# Nanobody replacements against an Aequorivita HU domain-containing protein

The target was an HU domain-containing protein from Aequorivita, possibly a single domain of a larger chain. The site was a mostly helical surface mixing charged, aromatic and small hydrophobic side chains. The binder was a 119-residue nanobody, and both chains are numbered sequentially. All structures and binding effects reported here were computed, not measured.

Target sequence: MFPFKLTQKKDTLKTQEHFYYATAIKVGSLEEEVLIASLSERSKLHPVDCERLLYHLADLMGETLMEGKTVSLPNLGIFRATISSKGVAAPKDFKKEFIKGLKIAFLPHKRMKAKMKAVQFKEIRR

Starting nanobody: QVKLEESGGGLVQAGRSLRLSCAASEHTGSIYWMGWFRQAPGKERESVAVIRVSSGWTSYADSVKGRFTISRDNAKKTLYLQMNSLKPEDTAVYYCAADYLTPNFGYSWGQGTQVTVSS

Computed backbone of the complex, before any changes:
Amino acid sequence: MFPFKLTQKKDTLKTQEHFYYATAIKVGSLEEEVLIASLSERSKLHPVDCERLLYHLADLMGETLMEGKTVSLPNLGIFRATISSKGVAAPKDFKKEFIKGLKIAFLPHKRMKAKMKAVQFKEIRR
Amino acid sequence: QVKLEESGGGLVQAGRSLRLSCAASEHTGSIYWMGWFRQAPGKERESVAVIRVSSGWTSYADSVKGRFTISRDNAKKTLYLQMNSLKPEDTAVYYCAADYLTPNFGYSWGQGTQVTVSS
């Protein structure tokens, strides 16, 4: 179950009333060692091989994204790099120094979206 | 490239203990995992115990859990395997291993040390 609490906030679109909204409760994280151990148990691969796979996947993804290509991960989704810059009035005015950098964007796989839709919620009172 | 040298092997009676040592000559900090593997005659090399260098997290083969303990001395760059309650089935050549995860995609191995457990 996904835990939530109610938080009172002023609705800026409805200006004169305060409303309660569901907000997520941070309950922890799956840390690296536990992730590796869990993958090893589920896959029957040795823990070192699990990290080796993740290490090289990360390296390959980074190299691919740096080339402007997307990375499609089975069951996980699609990663792509997005670029931002300041604007100029005409193309001749553009300089590479105006590029602010790259960010990574993620489009979840339909299997992951389906898990999000199937979730049950639990309100944590107080 | 790391060079690994094992020591501490020998002939021992069942139920006794041995402590293996592995000296690592590598001075670059790129090793992610270290471990002990063993190979009995006519069998494939198998994992015995591994330790994740950054955190000290360990994993053991089921056949040695509770009897063997892997540890590492960061200052001396030495890997240890404490082997208690030895059984004849533990007889094998024991290899120290290190893994960088890059670019060789495999373990760096020592030359091995023989452990023979008599009944």

In the starting model, binder Y32 and W33 in CDR1 met target Y55, P47, V48 and E51, while framework S47 met target H46. CDR2 reached from target H46 and V48 to E32, E33 and A37, and CDR3 lay along target V48, E51, R52, Y55 and H56. Both chains have an R52. The starting design served as the first lead, and each trial modified the current lead.

## Trial 1: V50Y + T102L

V50Y + T102L ranked far worse, and no reliable binding pose emerged. Binder V50 in CDR2 had rested against target H46 and V48, whereas T102 in CDR3 only grazed target Y55 and H56. Tyrosine may have been too bulky for valine's place, but the two replacements could not be separated.

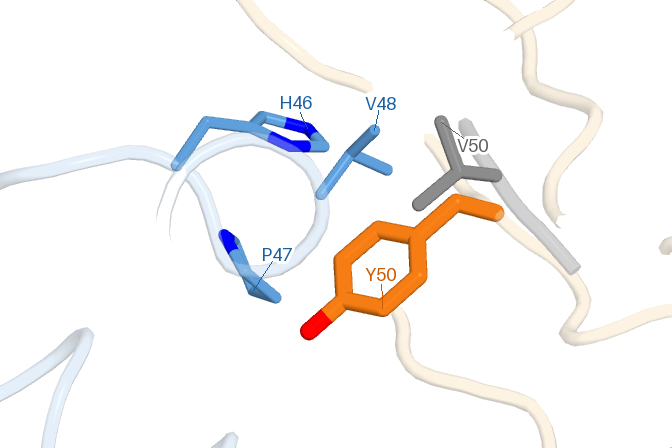
V50Y beside target H46, P47 and V48, with the old side chain gray, the new one orange and target residues blue. Here and below, any dashes link polar atoms that lie close in one sampled model; some don't hold up in repeat predictions, and the text doesn't count them.

## Trial 2: W57F + Y107F

W57F + Y107F left the ranking essentially unchanged and was not kept. In CDR2, the smaller F57 still covered target E33 and A37 but no longer reached P47. In CDR3, F107 met target V48 as tyrosine had. Binder R52 and S55 lost their polar links to target E33, while binder R52 gained contact with target I36.

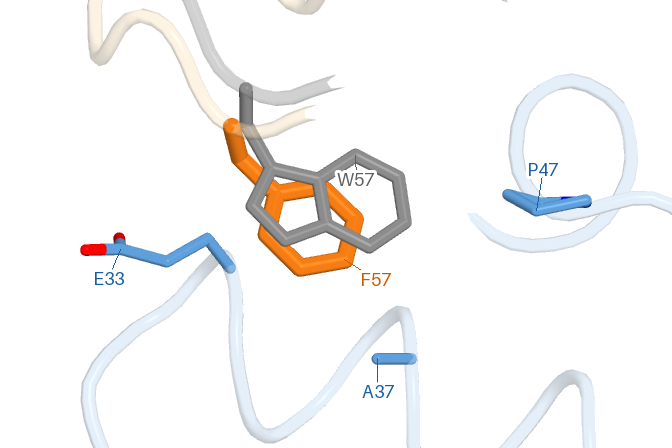
W57F with target E33, A37 and P47.

## Trial 3: R52S + S55Q

With R52S + S55Q, the modelled interface deteriorated sharply, leaving no dependable pose. In CDR2, binder R52 had formed salt bridges with target E32, E33 and E51, and S55 had hydrogen-bonded to E33. Removing a long, positive side chain from this acidic cluster was the likely cause, although glutamine may have contributed.

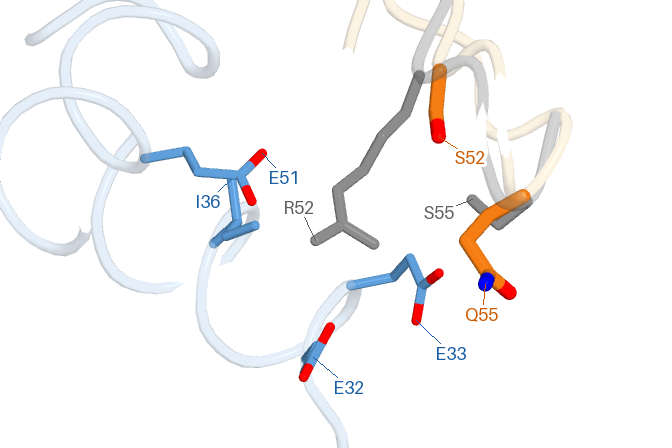
R52S + S55Q laid onto the earlier design's pose, with target E32, E33, I36 and E51.

## Trial 4: V50Q + T102A

V50Q + T102A ranked far worse, and the binder could not be placed with confidence. Glutamine put a longer, polar chain where valine had met target H46 and V48, while alanine trimmed a residue at the edge of the interface. The recurring loss of pose cast suspicion on position 50, though 102 had changed both times.

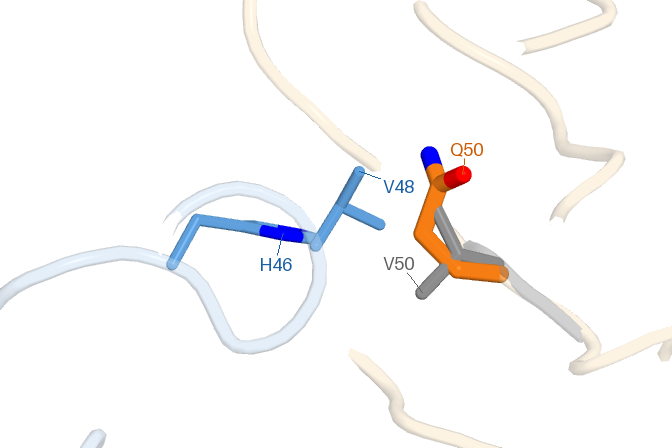
V50Q near target H46 and V48.

## Trial 5: L101F

L101F was predicted to bind more tightly and became the current lead. Like leucine, this CDR3 phenylalanine lay against target E51, R52 and Y55, with its backbone hydrogen-bonded to H56. Binder R52 also gained contact with target I36. Since position 101 kept the same partners, the benefit probably came from a flat ring fitting them more fully.

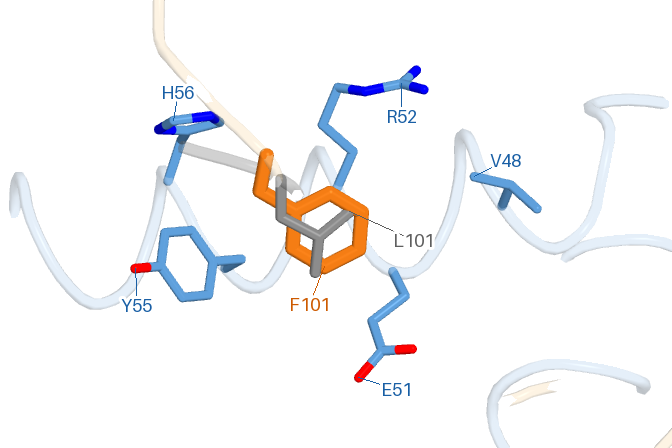
L101F among target V48, E51, R52, Y55 and H56.

## Trial 6: F101W

The modelled interface deteriorated with F101W. Tryptophan retained target Y55 and the backbone bond to H56 but lost its packing against target E51 and R52. Binder R52 also left target I36. The larger ring system apparently sat less well on this surface, and F101 stayed.

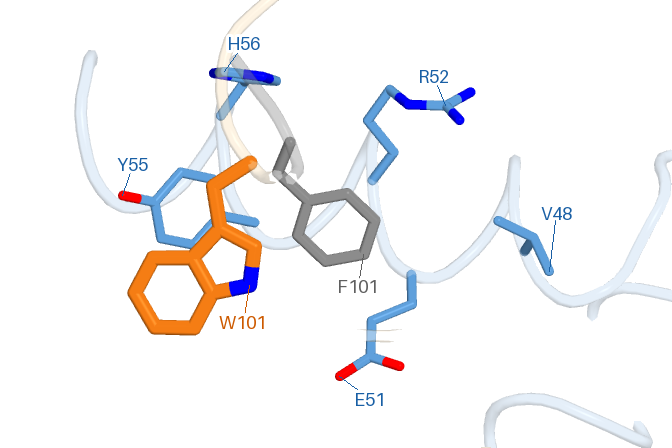
F101W with target V48, E51, R52, Y55 and H56.

## Trial 7: Y32H + F105D

Y32H + F105D ranked better, and both replacements were carried forward. H32 in CDR1 leaned on target Y55 as tyrosine had. In CDR3, F105 had made no consistent target contact, and D105 only brushed target R52. Exchanging an unused hydrophobic ring for a negative charge near arginine could have helped, but the contacts did not establish a cause.

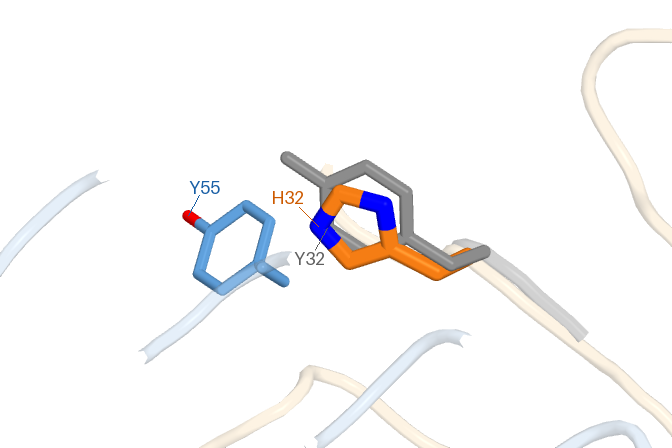
Y32H next to target Y55.

## Trial 8: D99L + P103R

Predicted binding held steady with D99L + P103R, so the current lead remained. In CDR3, leucine gave up aspartate's contact with target V48 and its salt bridge to target R52, resting against that arginine instead. R103 traded proline's contact with target H56 for a salt bridge to E63.

Elsewhere, binder H32 and Y107 lost their packing, W33 and S55 gained some, and the F101 backbone bond moved from target H56 to Y55. These gains and losses may have cancelled.

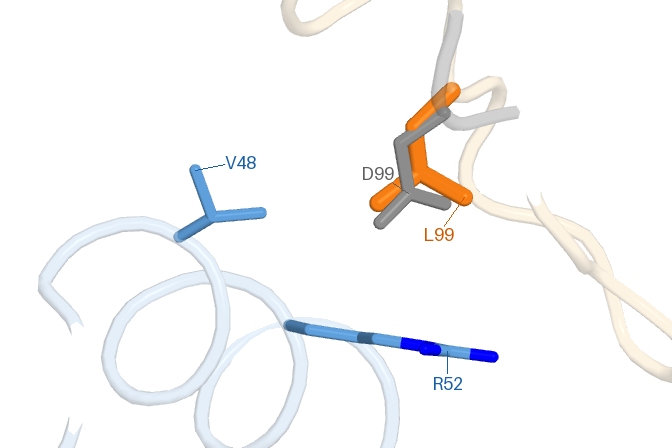
D99L beside target V48 and R52.

## Trial 9: V50H + T102Y

V50H + T102Y was predicted to bind more weakly. H50 kept target H46 and V48 and added a hydrogen bond to H46, but binder S47 lost its packing there. Y102 only skimmed target H56 and lacked the backbone bond to target R52 that T102 made in the current lead. The new hydrogen bond thus brought no net benefit in this pair.

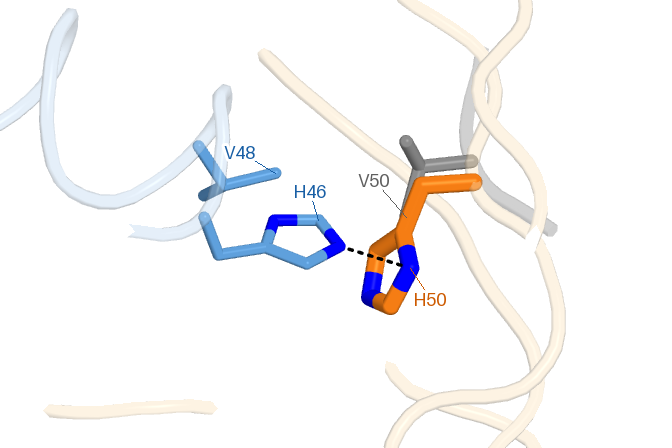
V50H with target H46 and V48.

## Trial 10: P103R

P103R alone ranked level with the current lead and was not adopted. Arginine exchanged proline's contact with target H56 for salt bridges to target D59 and E63. Charge pairs at the rim of an interface often add little, because water competes for them and a flexible side chain must be immobilized.

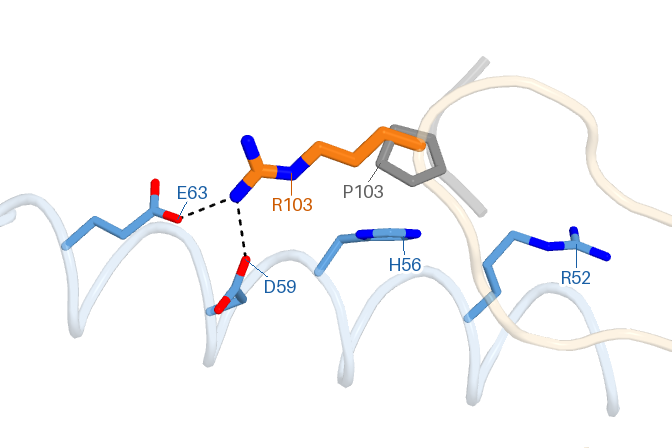
P103R with target R52, H56, D59 and E63.

## Trial 11: T102I

T102I made no appreciable difference to the modelled interface, and threonine stayed. The backbone bond to target R52 disappeared, and isoleucine made only a glancing contact with target H56. This tolerance suggested that position 50 had driven the earlier paired losses, although those trials used other residues at 102.

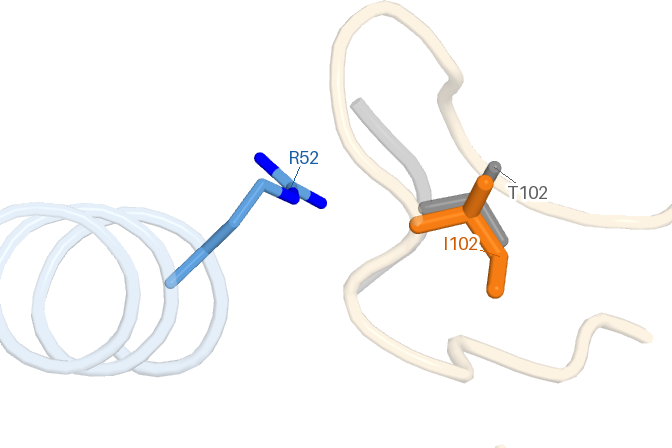
T102I near target R52.

## Trial 12: D99I + T102S

The modelled interface improved with D99I + T102S, which became the current lead. I99 abandoned the salt bridge to target R52 but kept contact with target V48, a suitable partner for a branched hydrocarbon. S102 lay against target Y55 and hydrogen-bonded to it, in place of threonine's backbone bond to target R52.

Neighboring CDR3 contacts shifted too. Binder F101 gained target V48 but lost its backbone bond to H56, and P103 also left H56. Binder Y107 moved from target V48 to target R52, while D105 now engaged target R52 and H56. The gain may have reflected this broader rearrangement and could not be assigned to either replacement alone.

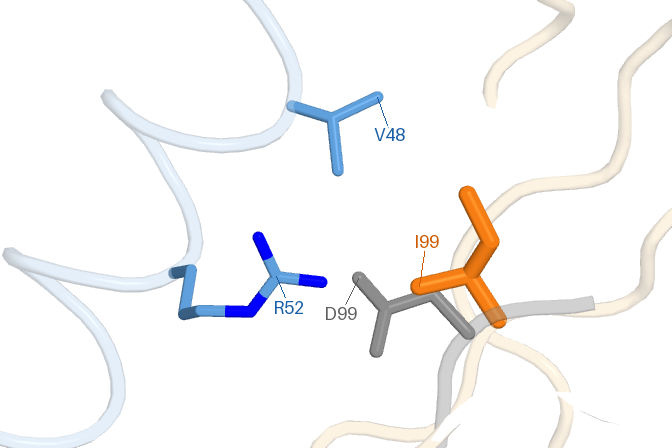
D99I beside target V48 and R52.

## Trial 13: F101W + Y107A

F101W + Y107A ranked worse than the current lead. W101 met the same target residues as phenylalanine: V48, E51, R52 and Y55. Alanine lost tyrosine's hydrogen bond and packing with target R52, and binder S102 lost its bond to target Y55. Either replacement could have been responsible, since tryptophan had already fared poorly on its own.

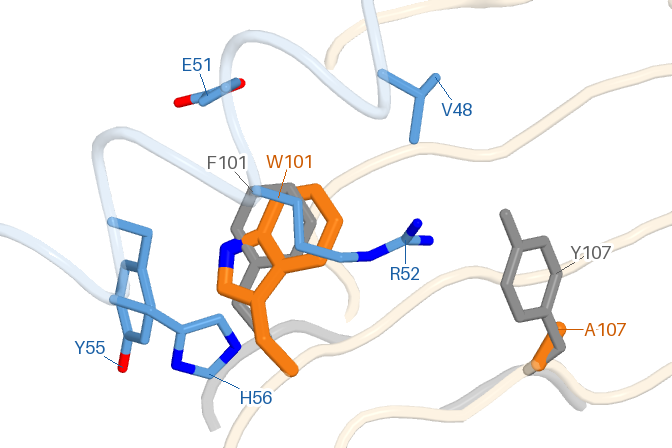
F101W + Y107A with target V48, E51, R52, Y55 and H56.

## Trial 14: F101T

F101T was predicted to bind far more weakly. Threonine hydrogen-bonded to target E51 and still touched target R52, but no longer reached V48 or Y55. Binder H32, V50 and R52 also lost packing contacts. New backbone bonds from binder Y100 and G106 to target R52 did not compensate, suggesting that position 101 needed broad nonpolar coverage more than polar bonds.

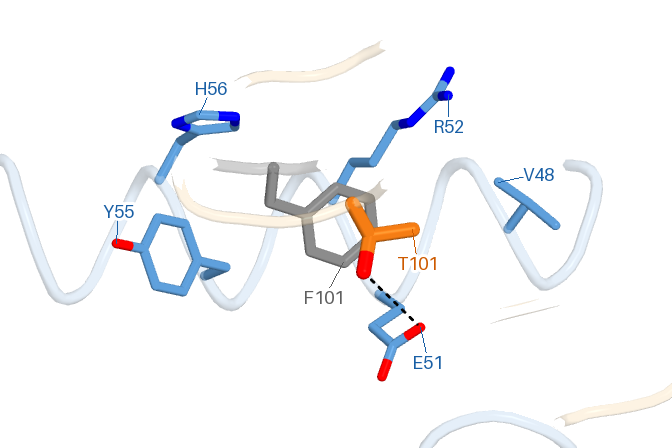
F101T among target V48, E51, R52, Y55 and H56.

## Trial 15: H32N

The ranking hardly moved with H32N, and histidine was retained. Asparagine made no lasting target contact where histidine had touched target Y55. That CDR1 contact therefore appeared dispensable, perhaps because binder F101 and S102 already covered Y55.

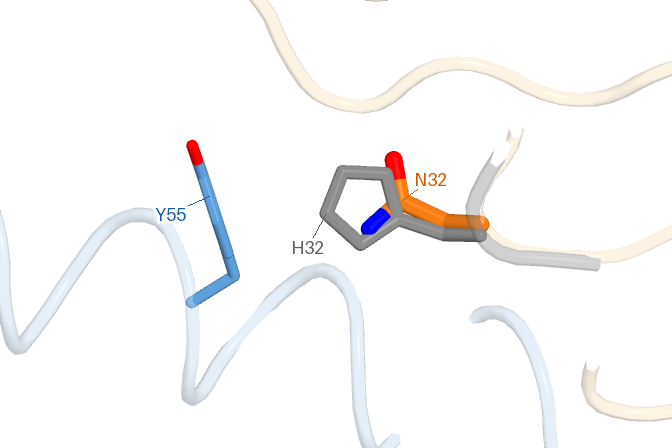
H32N near target Y55.

## Trial 16: W33A + D105N

W33A + D105N ranked far worse and yielded no trustworthy pose. Binder W33 had covered target P47 and V48 and hydrogen-bonded to E51, roles that alanine could not fill. D105 had formed a salt bridge with target R52 and a hydrogen bond with H56, and asparagine removed its charge. Losing the large ring was plausibly the heavier cost, but neither replacement was tested alone.

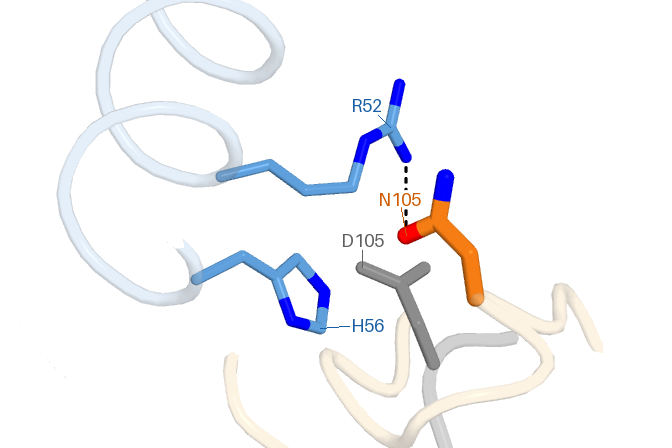
D105N with target R52 and H56.

## Trial 17: F101W

Applied alone to the current lead, F101W again ranked worse. This time tryptophan kept all of phenylalanine's partners and also reached target H56, so lost contacts did not explain the result. A poorer fit of the bulkier ring was consistent with every tryptophan trial at this position.

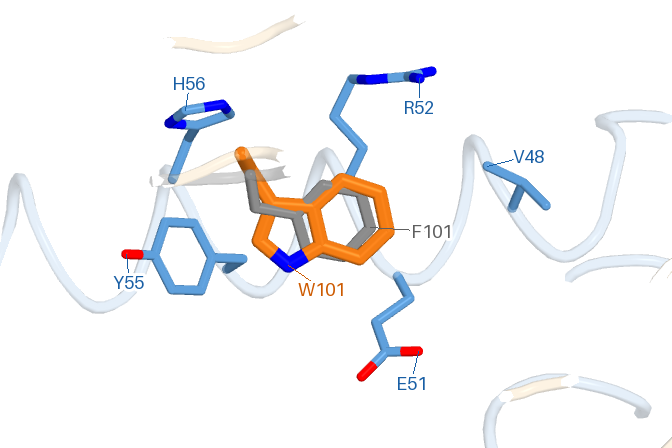
F101W against target V48, E51, R52, Y55 and H56.

## Trial 18: D105R + Y107I

D105R + Y107I weakened predicted binding and was not kept. Neither new side chain held a steady target contact, so the salt bridge from D105 and the hydrogen bond from Y107 to target R52 both vanished. R105 also brought a like charge near that arginine. Binder F101 left target V48 and S102 left target Y55, and renewed contacts with target H56 did not make up the difference.

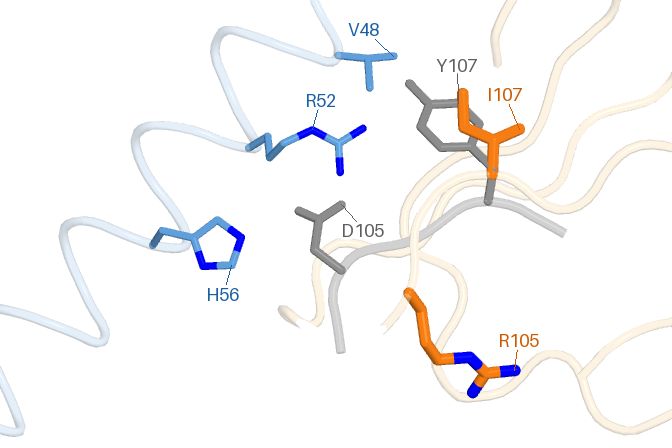
D105R + Y107I with target V48, R52 and H56.

## Final design

The best design overall came from trial 12 and carried Y32H + D99I + L101F + T102S + F105D. It ranked far better than the start, and its interface was predicted with confidence.

Final nanobody: QVKLEESGGGLVQAGRSLRLSCAASEHTGSIHWMGWFRQAPGKERESVAVIRVSSGWTSYADSVKGRFTISRDNAKKTLYLQMNSLKPEDTAVYYCAAIYFSPNDGYSWGQGTQVTVSS

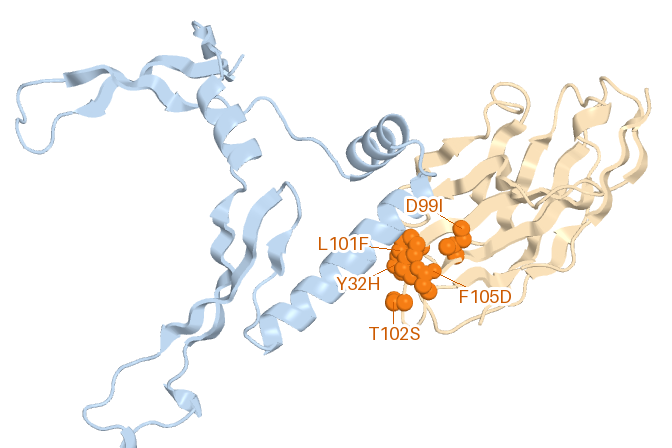
The whole final complex, with the target pale blue, the binder pale orange and side chains that differ from the start as orange spheres.

## What the predictions favored at this site

The clearest preference was for phenylalanine at binder position 101, spanning target V48, E51, R52 and Y55. Leucine and tryptophan ranked worse, and threonine far worse. Around target H46, P47 and V48, the predictions favored nonpolar cover from binder W33, compact V50 and I99, with S47 bonding to H46 and an aromatic at 57 over target E33 and A37.

Charge complementarity framed this core. Binder R52 paired with target E32 and E51, while acidic D105 and the Y107 hydroxyl engaged target R52. A small hydroxyl side chain at binder 102 suited target Y55. Apart from position 101, these preferences rested largely on paired replacements and modelled contacts, so they were less certain.

The predictions argued against larger or polar residues at binder position 50, truncating W33 or binder R52, and neutralizing or reversing the charge at 105. Extra salt bridges from binder 103 and the Y55 contact from binder 32 mattered little. Overall, they favored a close nonpolar fit at the center, flanked by matched charges, over simply adding contacts.